# Mutating a minibinder against bacterial dihydrofolate reductase

A binder for bacterial dihydrofolate reductase faces a chemically mixed site, where aromatic and aliphatic side chains lie among charged groups and exposed backbone. It must cover nonpolar surface without stranding polar atoms away from water.

The target sequence was: MSAKASVFIATSLDGFIARTDGNLDWLDAASATVPAGEDCGYSAFMESVDVLVMGRKTFEKVRTLGPWPYGDTAVIVLSRNPIPFPDDLPDCVTHSSESPAELHRRLSEQGAEKLYIDGGVTIQRFMRAGLINEMIITAIPVLLGDGIPLHGALDRDVRLNHRGTQTFDWGFVQSTYAVNATEDERPKANADK

The 63-residue starting binder was: MLEIKNPTLEEAFKYIDEFAKERGATASILYIDFLGIIHFELTDKKGKKREYALAGNKIRELK

The predicted pose of the binder on its target:
Amino acid sequence: MSAKASVFIATSLDGFIARTDGNLDWLDAASATVPAGEDCGYSAFMESVDVLVMGRKTFEKVRTLGPWPYGDTAVIVLSRNPIPFPDDLPDCVTHSSESPAELHRRLSEQGAEKLYIDGGVTIQRFMRAGLINEMIITAIPVLLGDGIPLHGALDRDVRLNHRGTQTFDWGFVQSTYAVNATEDERPKANADK
Amino acid sequence: MLEIKNPTLEEAFKYIDEFAKERGATASILYIDFLGIIHFELTDKKGKKREYALAGNKIRELK
Repeated sequence: MSAKASVFIATSLDGFIARTDGNLDWLDAASATVPAGEDCGYSAFMESVDVLVMGRKTFEKVRTLGPWPYGDTAVIVLSRNPIPFPDDLPDCVTHSSESPAELHRRLSEQGAEKLYIDGGVTIQRFMRAGLINEMIITAIPVLLGDGIPLHGALDRDVRLNHRGTQTFDWGFVQSTYAVNATEDERPKANADK
Repeated sequence: MLEIKNPTLEEAFKYIDEFAKERGATASILYIDFLGIIHFELTDKKGKKREYALAGNKIRELK
């Protein structure tokens, strides 16, 4: 059984995940509007995750934390070069220099059913490889005008099937899409006959 | 001071710990969500638990 790779992320209404310099001030401001105890389904999503995959930059930001925020969830840090891990990290945090396709195959063979892909560069790498199966996108009611896009450049259109949308009283809109990568992609030349 | 971009979660955890000490309680982090909101609880000396969220620079109790 092939693992399903999911994205769970906030974007501006105009599709950015960060400012051009990586700043998240707009997201911090929006978080203050969320009622205490609300998380837009995040904890339920994390309960379903077998492996969290992130890049070096995301790991380095998380590593500056005091407590490790992912509990016993298996975490794989993708980078070309080995990363020194502090001794206090859980044993389920490991490094890999595999490509997205190699890692996805290995995790699937190991029995992982759901992967959470996090970090802008890592998401874009998995998306270019056609490995993203699901996107849960929370649109924040702000226009940034410029920034780092969720998907990056695409060689061809990626078809999505809408699974559902939830609105929140504080103005967030969360939509879930299935990604139809291989079986639902059609050659554009055949479509234009 | 790391004010230029985003404060570190280390600074946020220290703030939560100070908030708990002011109330005669200990803090336990429950989780951090995809928005960066830290969900935590305070346990007082009698074992009573109250839930809170830190979003940006504001701590608010769950109703």

All structures and outcomes were computed from modelled interfaces, and none was measured. Each variant was made from, and compared with, the working design, the best obtained up to that point.

## D33->M and A53->E

Under D33->M and A53->E, the predicted interface became far weaker. Binder D33 had rested against target D39 and Y42, and binder A53 against target A36. The variant had no reliable placement, and the two mutations could not be judged separately.

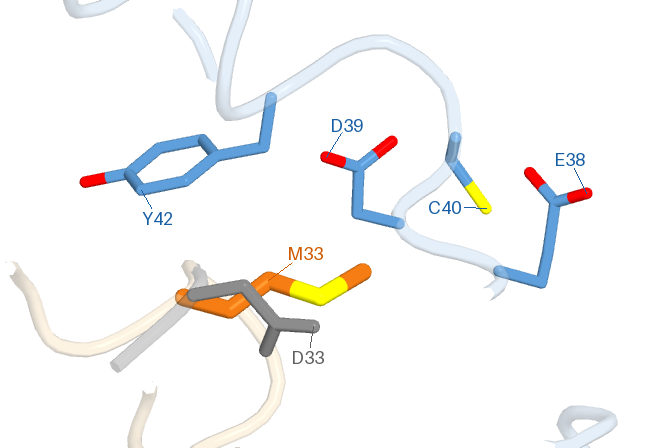
D33->M near target D39 and Y42, with the old side chain in gray, the new one in orange and target residues in blue. Here and below, any dashes link polar atoms that lie close in one sampled model; the text goes by what most predictions agree on, which may be fewer bonds.

## F34->H, A53->V and G56->A

Relative to the working design, F34->H, A53->V and G56->A were predicted to improve binding. Histidine kept the phenylalanine's contacts with target F8, I9 and Y42 and added a hydrogen bond to T138, suggesting that a polar ring suited this pocket. Binder V53 still met target A36, while A56 lay against target A32 and formed a backbone hydrogen bond to D28. All three were carried forward, their individual shares unknown.

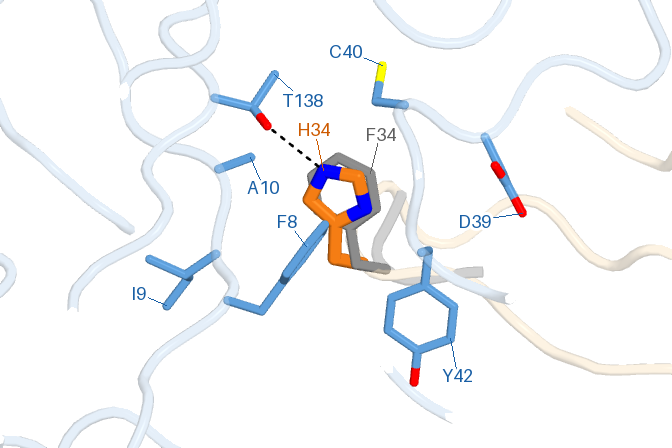
F34->H among target F8, I9, Y42 and T138.

## D33->N

The D33->N variant's affinity was estimated to be far below that of the working design. The aspartate had lain against target D39 and Y42, and its amide counterpart gave no dependable complex. Since the two are similar in size, the carboxylate itself may have mattered, although these contacts did not show why.

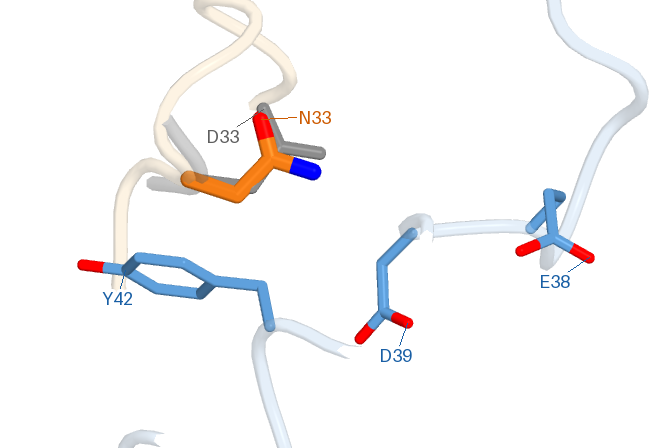
D33->N beside target E38, D39 and Y42.

## L35->T

Bearing L35->T, the binder was expected to bind much less strongly. The leucine had pressed against target F172, whereas the variant could not be positioned with confidence. Threonine, shorter and more polar, may have covered that ring poorly.

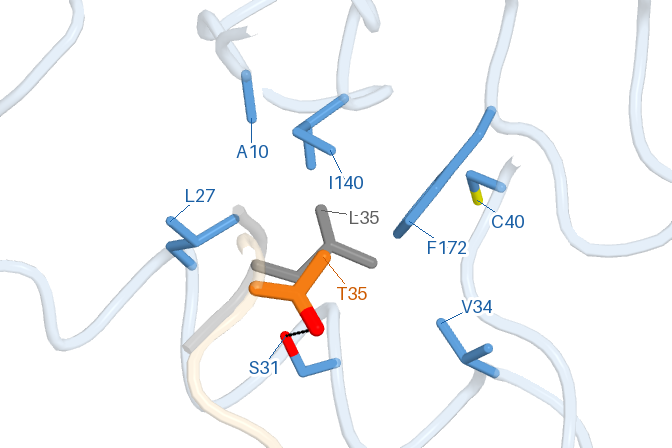
L35->T near target L27, I140 and F172.

## E10->K and E11->P

With E10->K and E11->P, the modelled interface weakened greatly. Binder E10 had only grazed target T64 and E11 had no consistent partner, so their contacts did not explain why the binding mode became uncertain. Charge reversal or proline's backbone constraint could have contributed.

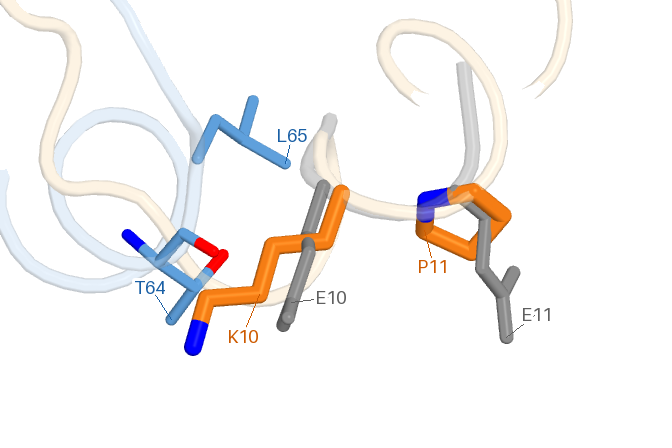
E10->K and E11->P, overlaid on the earlier pose, near target T64 and L65.

## K5->Q, D33->W and H39->T

The combination of K5->Q, D33->W and H39->T was predicted to bind far worse than the working design. Binder K5 had touched target D25, and binder H39 had brushed target G37, E38 and D39. No credible arrangement emerged; replacing binder D33, already costly alone, may have been enough.

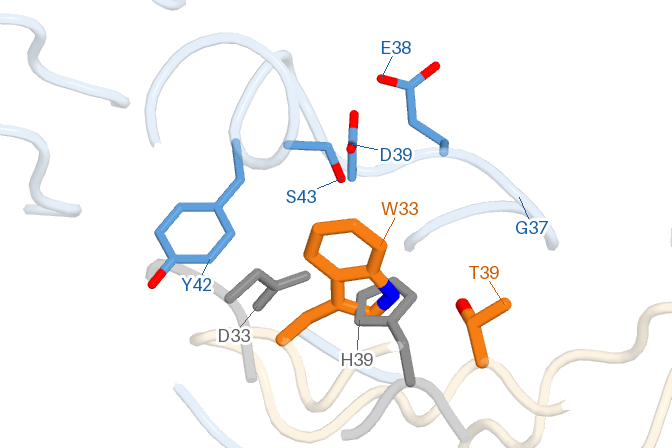
D33->W and H39->T near target G37, E38, D39 and Y42.

## D33->M, A55->S and A56->G

Estimated affinity fell steeply with D33->M, A55->S and A56->G. The binder's alanines had met target S31 and A32, and the variant's orientation was unresolved. Glycine at 56 had been compatible with the starting complex, making position 33 a likelier suspect, though the serine was not tested alone.

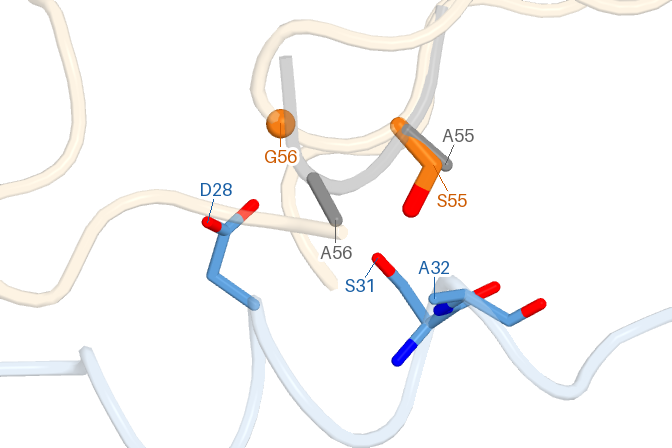
A55->S and A56->G, overlaid on the earlier pose, beside target D28, S31 and A32.

## R60->K and L62->V

Bearing R60->K and L62->V, the binder was predicted to bind more strongly, and both mutations were retained. The lysine only skimmed the target, giving up the arginine's hydrogen bond to the backbone of target V34. Valine preserved the leucine's contacts with target A36 and G37. The gain may have arisen elsewhere, as binder E10 formed a backbone hydrogen bond with target T64, and binder I29 and H34 reached target L65 and C40, respectively.

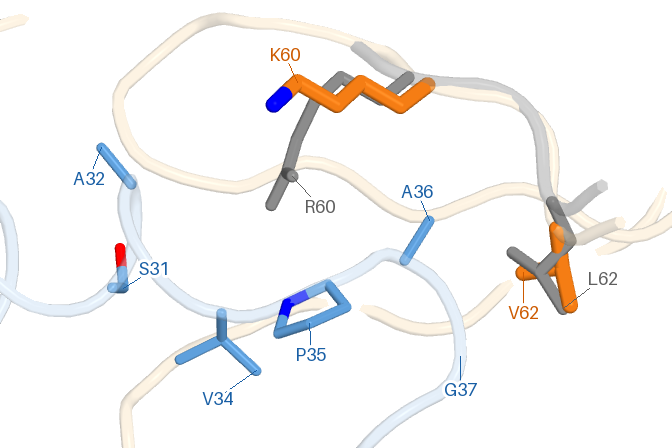
R60->K and L62->V near target A32, V34, A36 and G37.

## I4->F

Under I4->F, the computed interface became stronger. The isoleucine had no lasting contact, but phenylalanine nestled among target I17, A18, G22, L24 and I148, a largely nonpolar patch that its broad ring probably covered well. Nearby, binder L2 reached target V62 and binder E3 hydrogen-bonded to target T58, while binder E10 left target T64. F4 joined the working design.

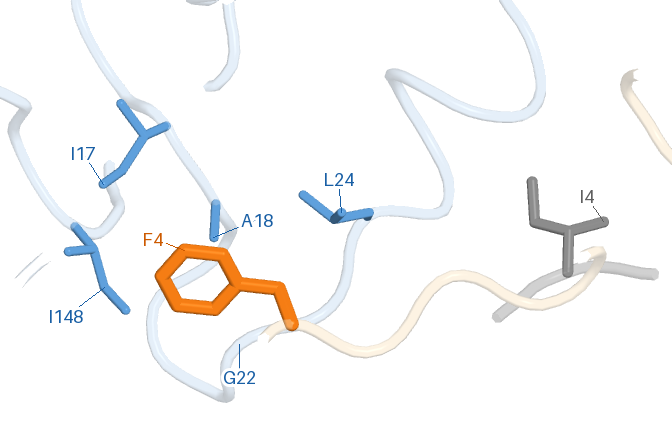
I4->F, with the old binder overlaid on the new pose, among target I17, A18, G22, L24 and I148.

## F4->M, Y31->L and V53->D

Against the working design, F4->M, Y31->L and V53->D gave far worse predicted binding. Of the phenylalanine's target partners, methionine kept only A18 and L24. Leucine still met target Y42 and S43 but lacked the tyrosine's hydrogen bond to D39. Binder D53 gained a hydrogen bond to the backbone of target G37, apparently too little to compensate.

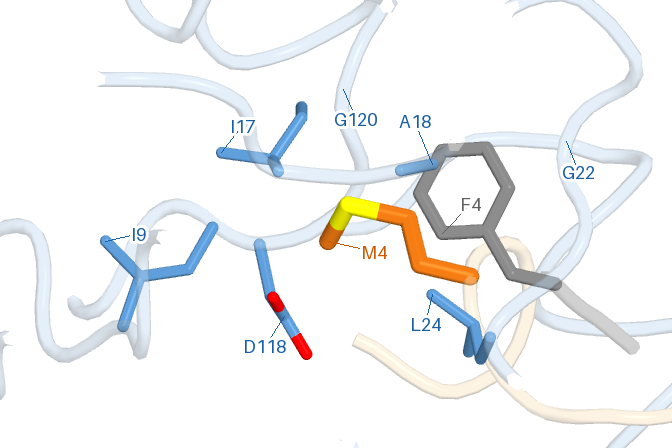
F4->M near target I17, A18, G22 and L24.

## F4->I and P7->I

The affinity of the F4->I, P7->I variant was estimated to be lower than the working design's. Binder I4 abandoned the nonpolar patch for target K61, and I7 lost the proline's contacts with target D25 and D28. Binder E3 also released target T58, consistent with the ring having anchored this segment, though the proline may have helped.

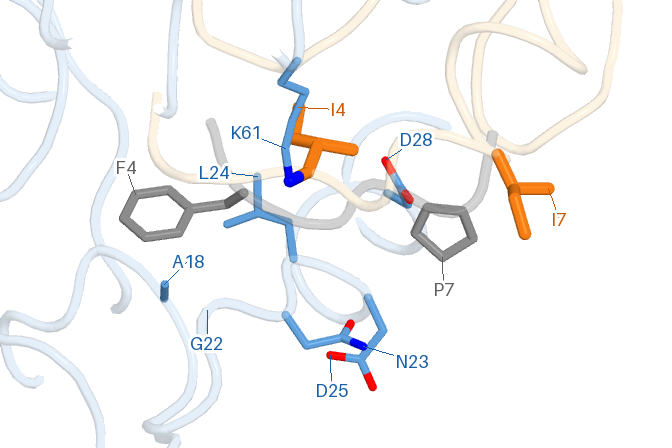
F4->I and P7->I near target L24, D25, D28 and K61.

## P7->I, D33->M and L35->N

Carrying P7->I, D33->M and L35->N, the binder was expected to bind much less tightly. The original residues had met target D25 and D28, D39 and Y42, and F172, respectively. No trustworthy complex remained, and any of the three mutations could have contributed.

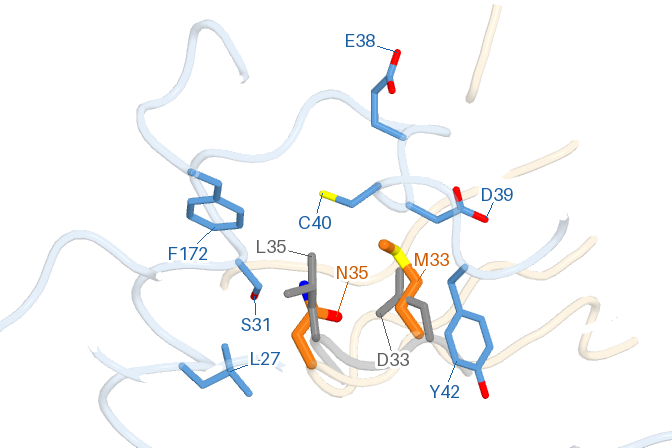
L35->N and D33->M, overlaid on the earlier pose, near target D39, Y42 and F172.

## L35->P

L35->P made the predicted interface far weaker and left the binder's placement uncertain. Proline is nonpolar but, like threonine, lacks leucine's reach toward target F172; it may also have distorted the binder loop carrying H34.

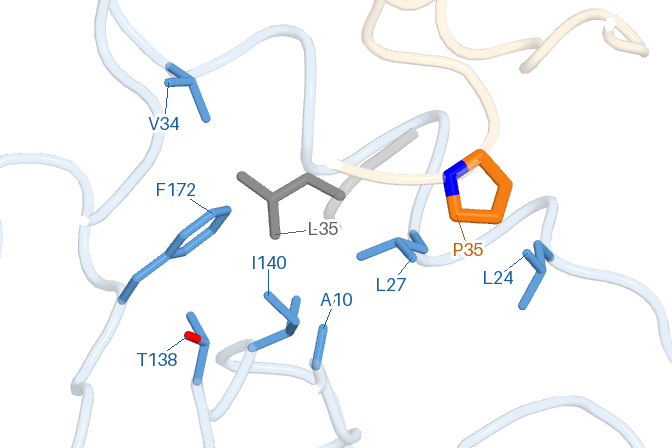
L35->P, overlaid on the earlier pose, near target L27, I140 and F172.

## E3->K and F13->V

Compared with the working design, E3->K and F13->V were predicted to bind far worse. The glutamate had lain against target K57 and hydrogen-bonded to T58 and the G120 backbone. Lysine held none of these contacts, plausibly because it cannot accept those bonds and would repel K57. Valine kept target L65 but lost G66 and P67, and binder F4 slipped from much of its patch.

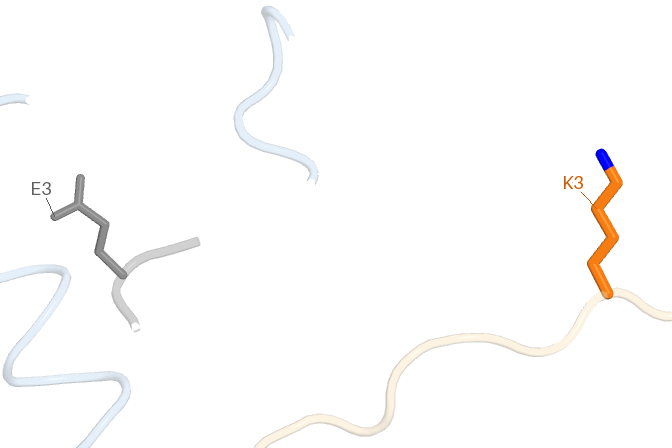
E3->K, with the old binder overlaid on the new pose and no target residue close enough to draw.

## H34->T and L35->M

With H34->T and L35->M, estimated affinity dropped sharply, and no convincing complex formed. Threonine removed the ring from the pocket at target F8 and Y42, while methionine changed the side chain facing target F172. Either could have been responsible.

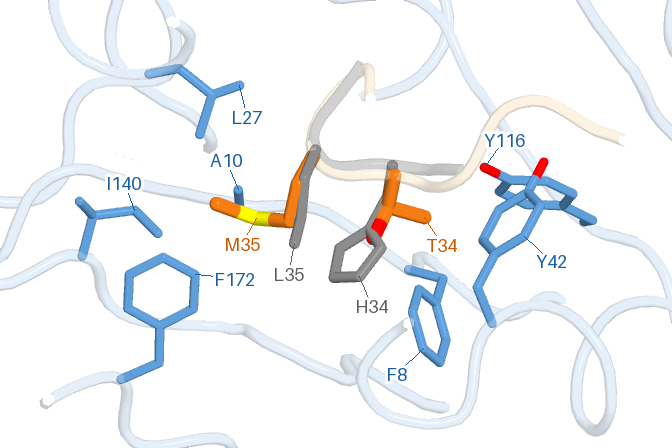
H34->T and L35->M, overlaid on the earlier pose, near target F8, Y42 and F172.

## D33->Y, H34->F and E61->Y

Bearing D33->Y, H34->F and E61->Y, the binder was predicted to bind far more weakly. Its position on the target was ill-defined. Phenylalanine could not hydrogen-bond to target T138 but had occupied that pocket at the start, and binder E61 had only glanced off target A36, so suspicion fell mainly on losing binder D33.

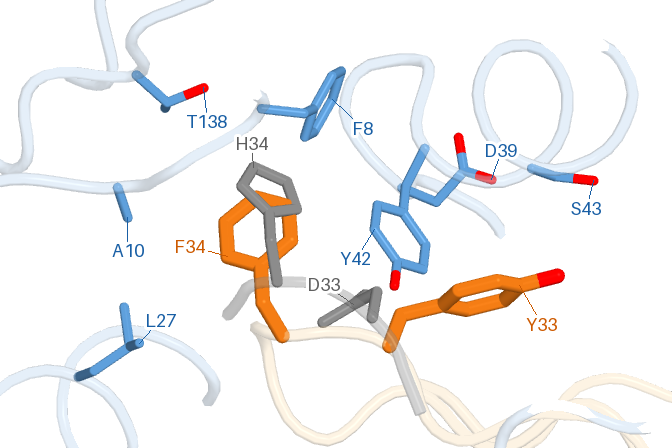
H34->F and D33->Y near target F8, D39, Y42 and T138.

## E61->Q

Under E61->Q, the modelled interface became neither appreciably stronger nor weaker. Both side chains made only marginal contact with target A36, suggesting that charge mattered little here. Binder A56 lost its backbone hydrogen bond to target D28, and the mutation was not kept.

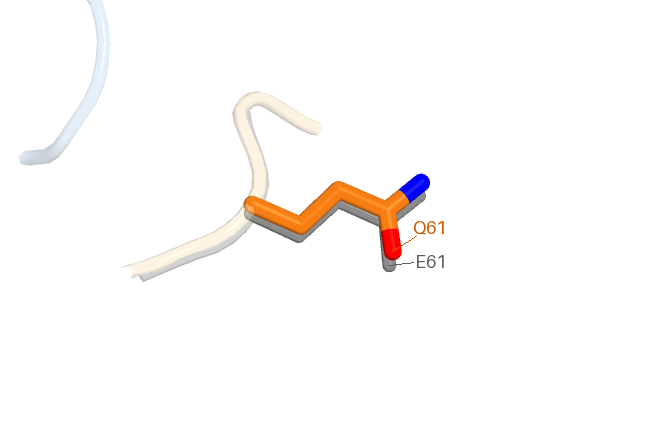
E61->Q, with no target residue close enough to draw.

## D33->L

Relative to the working design, D33->L was expected to bind far worse. No reliable complex was found with leucine in place of the aspartate beside target D39 and Y42. As with asparagine, similar size did not suffice, again implicating the carboxylate for reasons the contacts left unexplained.

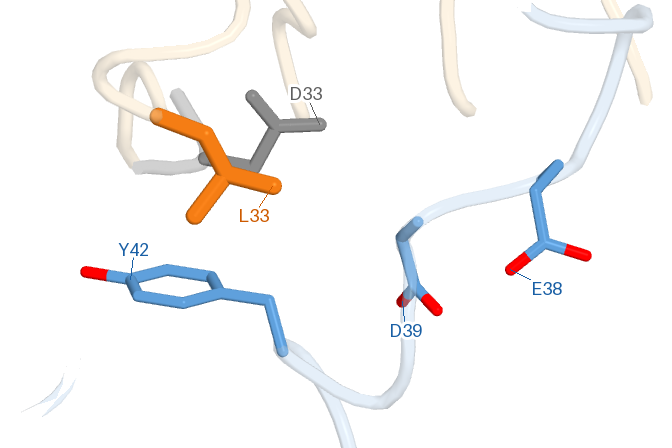
D33->L beside target E38, D39 and Y42.

## What the predictions favored

The best design combined I4->F, F34->H, A53->V, G56->A, R60->K and L62->V. It had a confidently modelled interface and was predicted to bind far better than the starting binder.

Its sequence was: MLEFKNPTLEEAFKYIDEFAKERGATASILYIDHLGIIHFELTDKKGKKREYVLAANKIKEVK

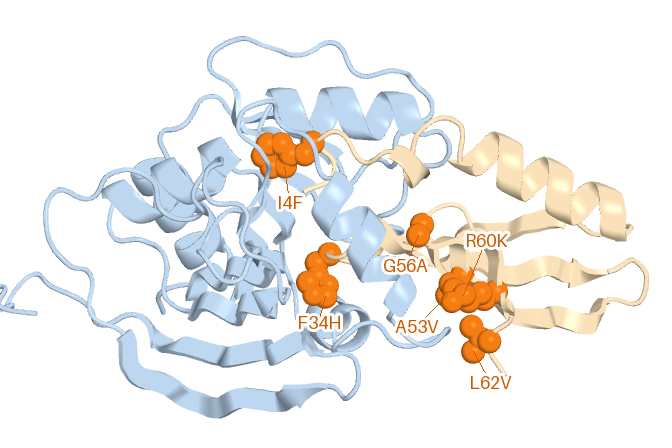
The whole final complex, with the target in pale blue, the binder in pale orange and side chains differing from the start as orange spheres.

The predictions favored an aromatic ring at binder position 4, against target I17, L24 and I148, and a D33–H34–L35 segment: aspartate beside target D39 and Y42, a ring able to hydrogen-bond to T138, and leucine against F172. Single mutations supported the choices at 4, 33 and 35, whereas histidine's advantage was not isolated.

Combined mutations gave weaker support to an acidic residue at binder position 3 near target K57 and T58, an aromatic at 13 over target L65 to P67, and a tyrosine at 31 hydrogen-bonding to target D39. Small nonpolar residues at binder positions 53, 55, 56 and 62 accommodated the target surface from S31 to G37. The predictions argued most clearly against replacing binder D33, even with asparagine, or shortening L35, and more tentatively against giving up the ring at 4 or reversing the charge at 3.